Client: The target is the bacterial flagellar basal body rod protein FlgB: MASDMQIISYLEAGIKTESARQTAIASNIANLNTPGYKRVEVKFNEVLADKIGSDKDLESGDEGIELFSPMDTQPRDDGNDVSLDNEVGEMVENSLKHKTYTRILAMKYRQIDLATNFNK
The starting minibinder is: DPDEEDDERRFRKWLKILKKKFKELANKLDGLADEEVKEVLRDVYEEFKDPLLKLLKRRKRDEDDDDEDDDH

Consultant: All structures and binding effects here are computed, not measured, and may be mistaken.

Client: In the model, do the binder mutations L25Q and E36W tighten or loosen the complex?

Consultant: They loosen it. L25, in the binder's first helix, packs against target T100 and Y101, while E36, in the second, lies against target M107 and hydrogen-bonds to Q111. The candidate has no reliable pose, and either mutation could be responsible.

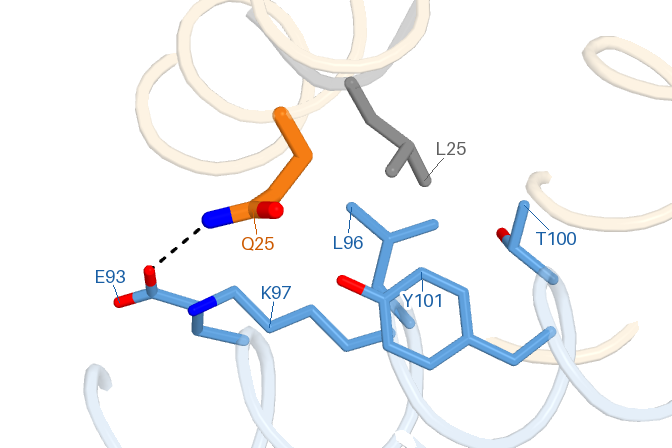
L25Q near target L96, K97, T100 and Y101, with the old side chain gray, the new one orange and target residues blue. Throughout, dashed lines are the polar contacts of just the one model drawn; the text counts only contacts that most of the models share.

Client: Is L32E expected to enhance or reduce affinity?

Consultant: It is expected to reduce it. L32, in the loop between the binder's helices, rests on target I7. The new arrangement is uncertain, but a charged glutamate is probably a poor partner for isoleucine.

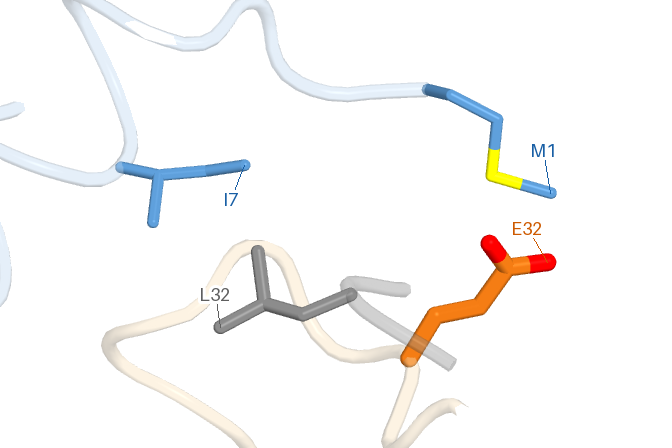
L32E laid onto the earlier design's pose, near target M1 and I7.

Client: Any predicted binding penalty from L25E?

Consultant: Yes, a penalty, and the model cannot place the binder with confidence. This lone mutation suggests that the patch at target T100 and Y101 prefers a nonpolar side chain, which would also fit the candidate containing L25Q.

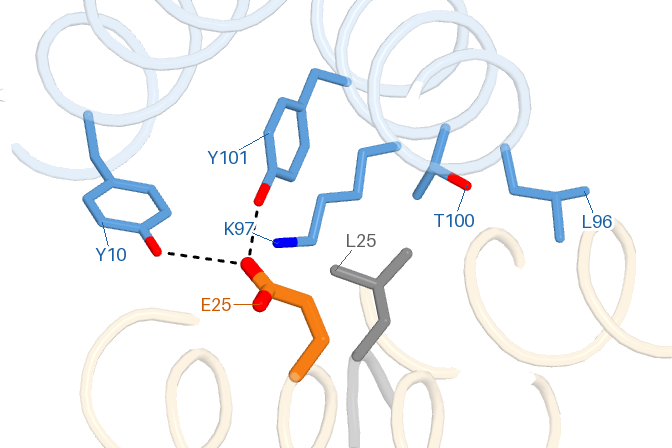
L25E near target L96, K97, T100 and Y101.

Client: Do K13Q and V40A tighten or loosen the modelled complex?

Consultant: They loosen it, leaving the pose in doubt. Binder K13 only grazes target D85, whereas V40, in the second helix, packs against target R103 and I104. Alanine may leave a gap, but the lost lysine charge could matter too.

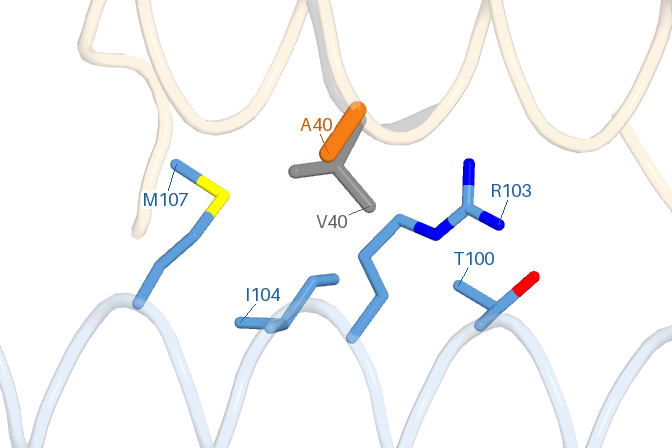
V40A near target T100, R103, I104 and M107.

Client: Is V40Y expected to be affinity-enhancing or affinity-reducing?

Consultant: Expected to be reducing. No dependable structure emerges, but tyrosine may be too bulky for the space beside target R103 and I104. With the alanine candidate also behind, valine may be about the size that fits.

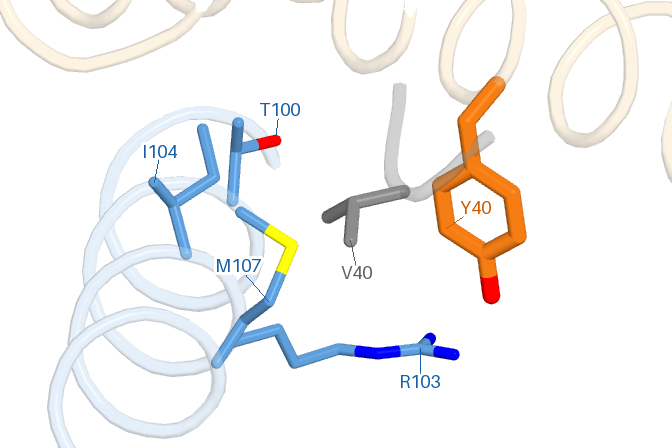
V40Y laid onto the earlier design's pose, near target R103, I104 and M107.

Client: Any computed penalty from L25Q with E47I?

Consultant: Yes, and the binding geometry is unresolved. Binder E47 forms salt bridges with target K99 and R103, which isoleucine cannot do. But L25Q also puts a polar group against target T100 and Y101, so the costs cannot be separated.

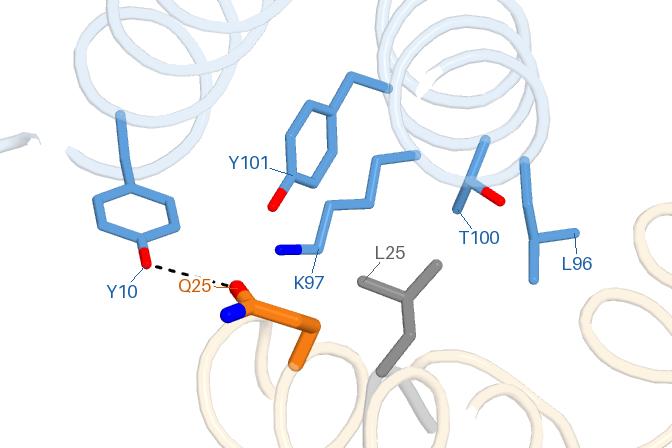
L25Q near target Y10, L96, K97, T100 and Y101.

Client: In the model, does V37A tighten or loosen the complex?

Consultant: It tightens it greatly. V37, in the binder's second helix, packs against target I104 and M107. Alanine keeps only I104, but binder L41 gains a contact with target T100. The smaller side chain may let the helix settle more snugly. This candidate becomes the running best, and V37A carries forward.

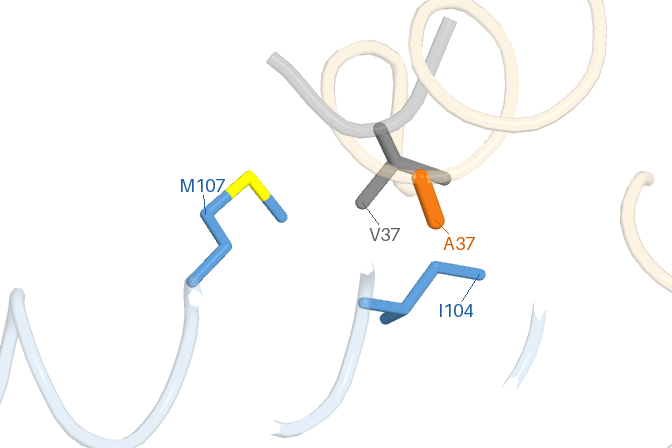
V37A near target I104 and M107.

Client: Are I17T and V44R expected to enhance or reduce affinity?

Consultant: To reduce it sharply, with no trustworthy pose. In the running best, binder I17 just brushes target G89 and V92, while V44 packs against target K99 and R103. Arginine would bring positive charge beside two positive residues, though the polar threonine may contribute.

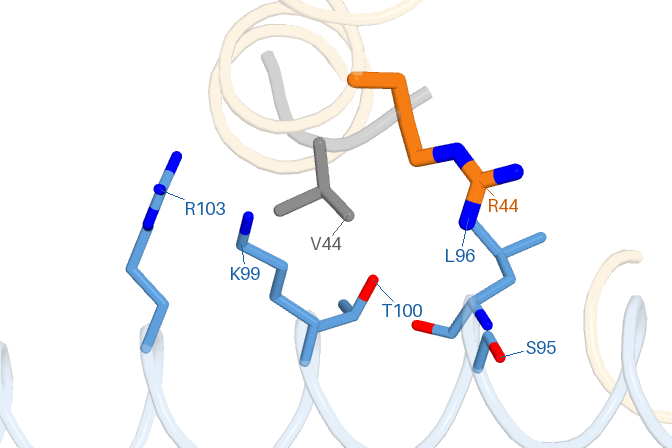
V44R laid onto the earlier design's pose, near target L96, K99 and R103.

Client: Any predicted penalty from K28I?

Consultant: Essentially none, and no bonus either. K28, in the binder's first helix, has no lasting target contact in the running best, and isoleucine only skims target Y10. Little seems to be lost or gained, and the mutation is not kept.

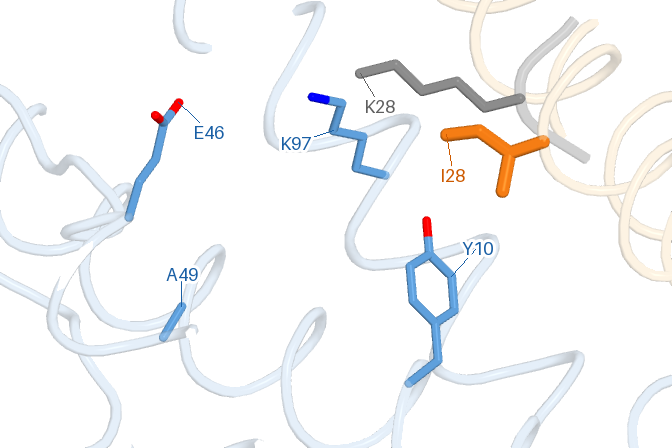
K28I near target Y10, E46, A49 and K97.

Client: Do F22E and E36Q tighten or loosen the modelled complex?

Consultant: They loosen it greatly, and the binder's placement becomes unclear. Binder F22 makes only glancing contact with target L96, but might help hold the binder's helices together. Glutamine could in principle keep E36's hydrogen bond to target Q111. The contacts alone don't explain so large a drop.

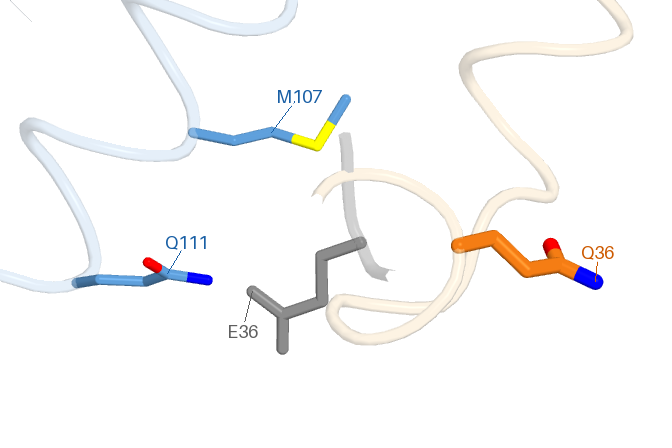
E36Q near target M107 and Q111.

Client: Is L18V expected to be affinity-enhancing or affinity-reducing?

Consultant: Expected to be reducing. L18, in the binder's first helix, packs against target V92, while valine makes only faint contact with V92 and L96. Both are nonpolar, so leucine's extra reach is probably what matters.

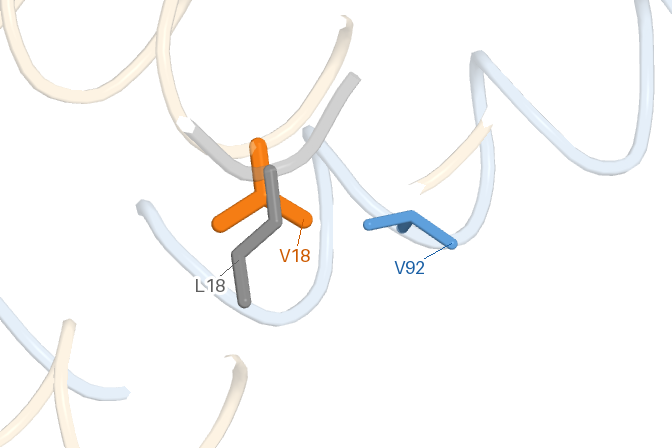
L18V near target V92.

Client: Any computed penalty from V44E?

Consultant: Yes, a large one, with no settled pose. Glutamate might seem a match for target K99 and R103, but both charges have now fared badly here. Valine probably packs on the hydrocarbon stems of those side chains, where burying a charge is costly.

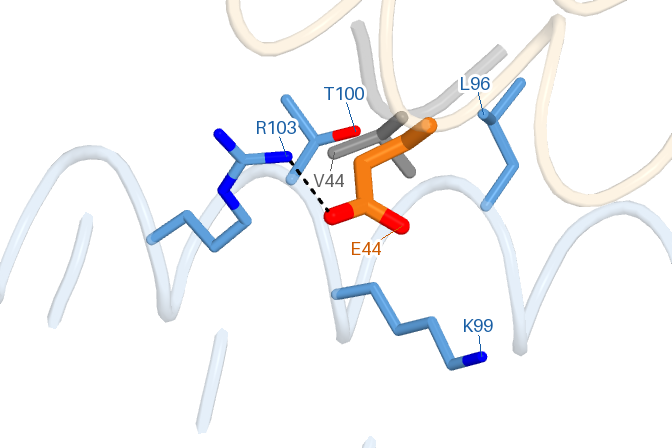
V44E near target L96, K99, T100 and R103.

Client: In the model, does E36F tighten or loosen the complex?

Consultant: It loosens it. Phenylalanine still lies against target M107 but loses the hydrogen bond to Q111. That suggests the polar contact is worth more than an aromatic ring here.

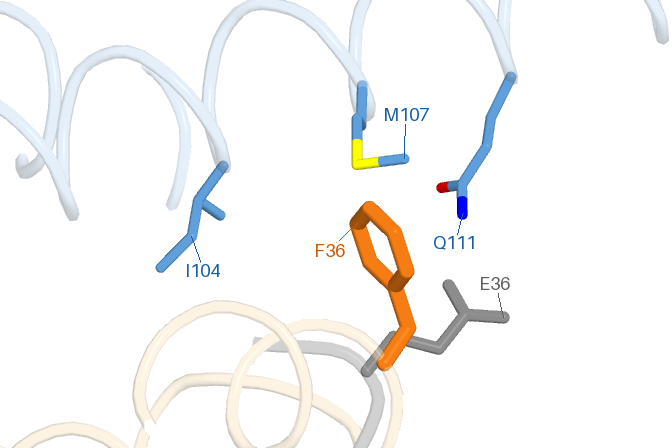
E36F near target I104, M107 and Q111.

Client: Are K13E and L41I expected to enhance or reduce affinity?

Consultant: To reduce it greatly, and the pose is uncertain. K13E puts a negative charge near target D85, while L41I reshapes the binder side chain resting on target T100. Repulsion, poorer packing or both could be at work.

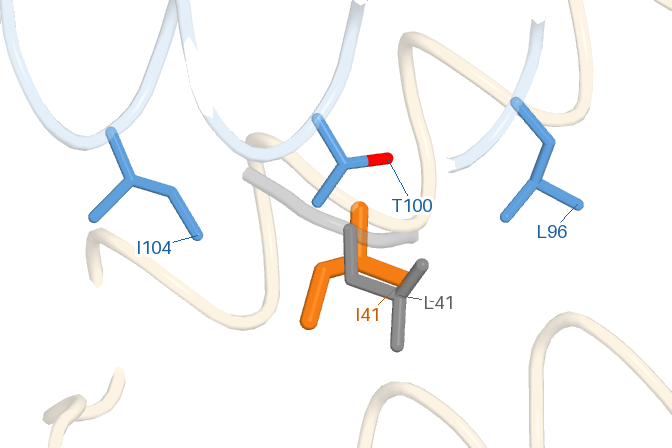
L41I near target L96, T100 and I104.

Client: Any predicted penalty from A37G with V44Y?

Consultant: Yes, a heavy one, without a convincing pose. Glycine removes the binder methyl group touching target I104 and tends to destabilize helices. Tyrosine may crowd target K99 and R103. Neither effect is isolated.

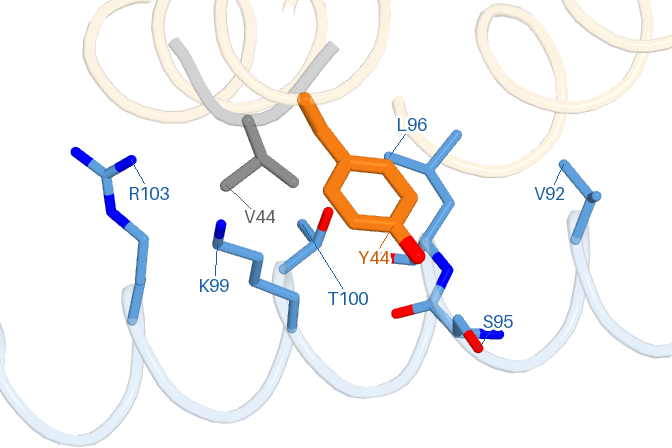
V44Y near target S95, L96, K99, T100 and R103.

Client: Do K21T and K28E tighten or loosen the modelled complex?

Consultant: They tighten it greatly. In the binder's first helix, K21 packs against target E93 and forms a salt bridge with it. Threonine gives up the bridge but packs against E93, L96 and K97. E28 hydrogen-bonds to target Y10 and Y101, where lysine had no stable partner, and binder E24 gains a salt bridge with target K97. Removing two positive charges may also ease the approach to K97, but the mutations share the credit. Both carry forward.

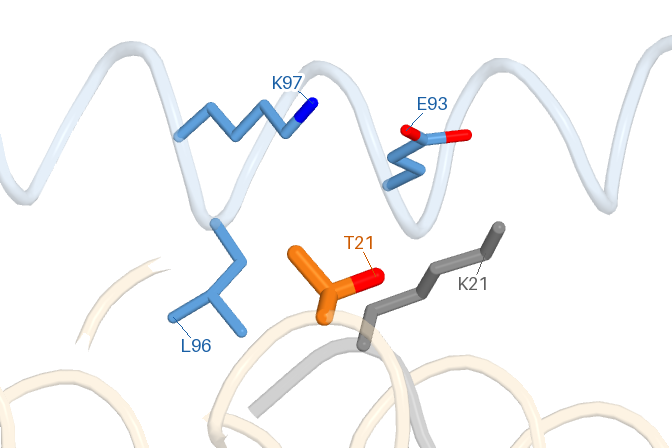
K21T near target E93, L96 and K97.

Client: Which design is best overall?

Consultant: That last candidate, carrying K21T, K28E and V37A. It has a confidently modelled interface and is predicted to bind far better than the start: DPDEEDDERRFRKWLKILKKTFKELANELDGLADEEAKEVLRDVYEEFKDPLLKLLKRRKRDEDDDDEDDDH

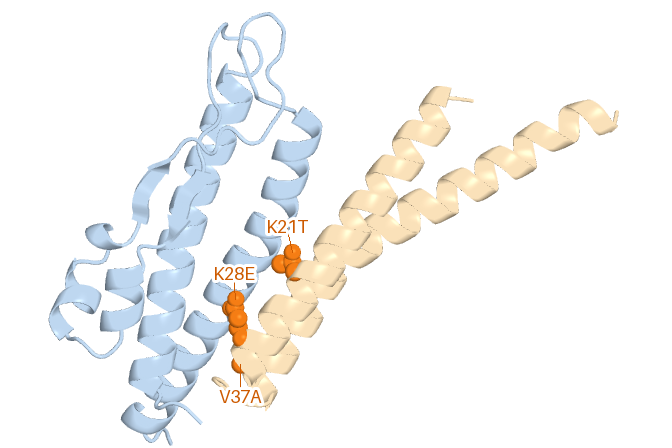
The whole final complex, with the target pale blue, the binder pale orange and side chains that differ from the start as orange spheres.

Client: What does this target want from a binder?

Consultant: The predictions favor nonpolar packing along the target helix from V88 to M107. In the binder's first helix, W14, I17 and L18 gather around target V92, and L25 lies against L96, K97, T100 and Y101. Loop residue L32 covers target I7 and Y10. The second helix does best with small alanine at 37, compact valines at 40 and 44, and L41 against target T100. Binder F48 also packs near target L96, though it is never varied.

Around that core, the favored design pairs threonine at 21 with glutamate at 28, which accepts hydrogen bonds from target Y10 and Y101. Binder E36 reaches target Q111, while E24 and E47 meet the target's positive K97, K99 and R103.

The predictions argue against glutamate at binder positions 25, 32 and 44, aromatic rings at 36 and 40, and a shorter side chain at 18. Even beside a positive target residue, a position that packs appears to need a nonpolar side chain of fitting size.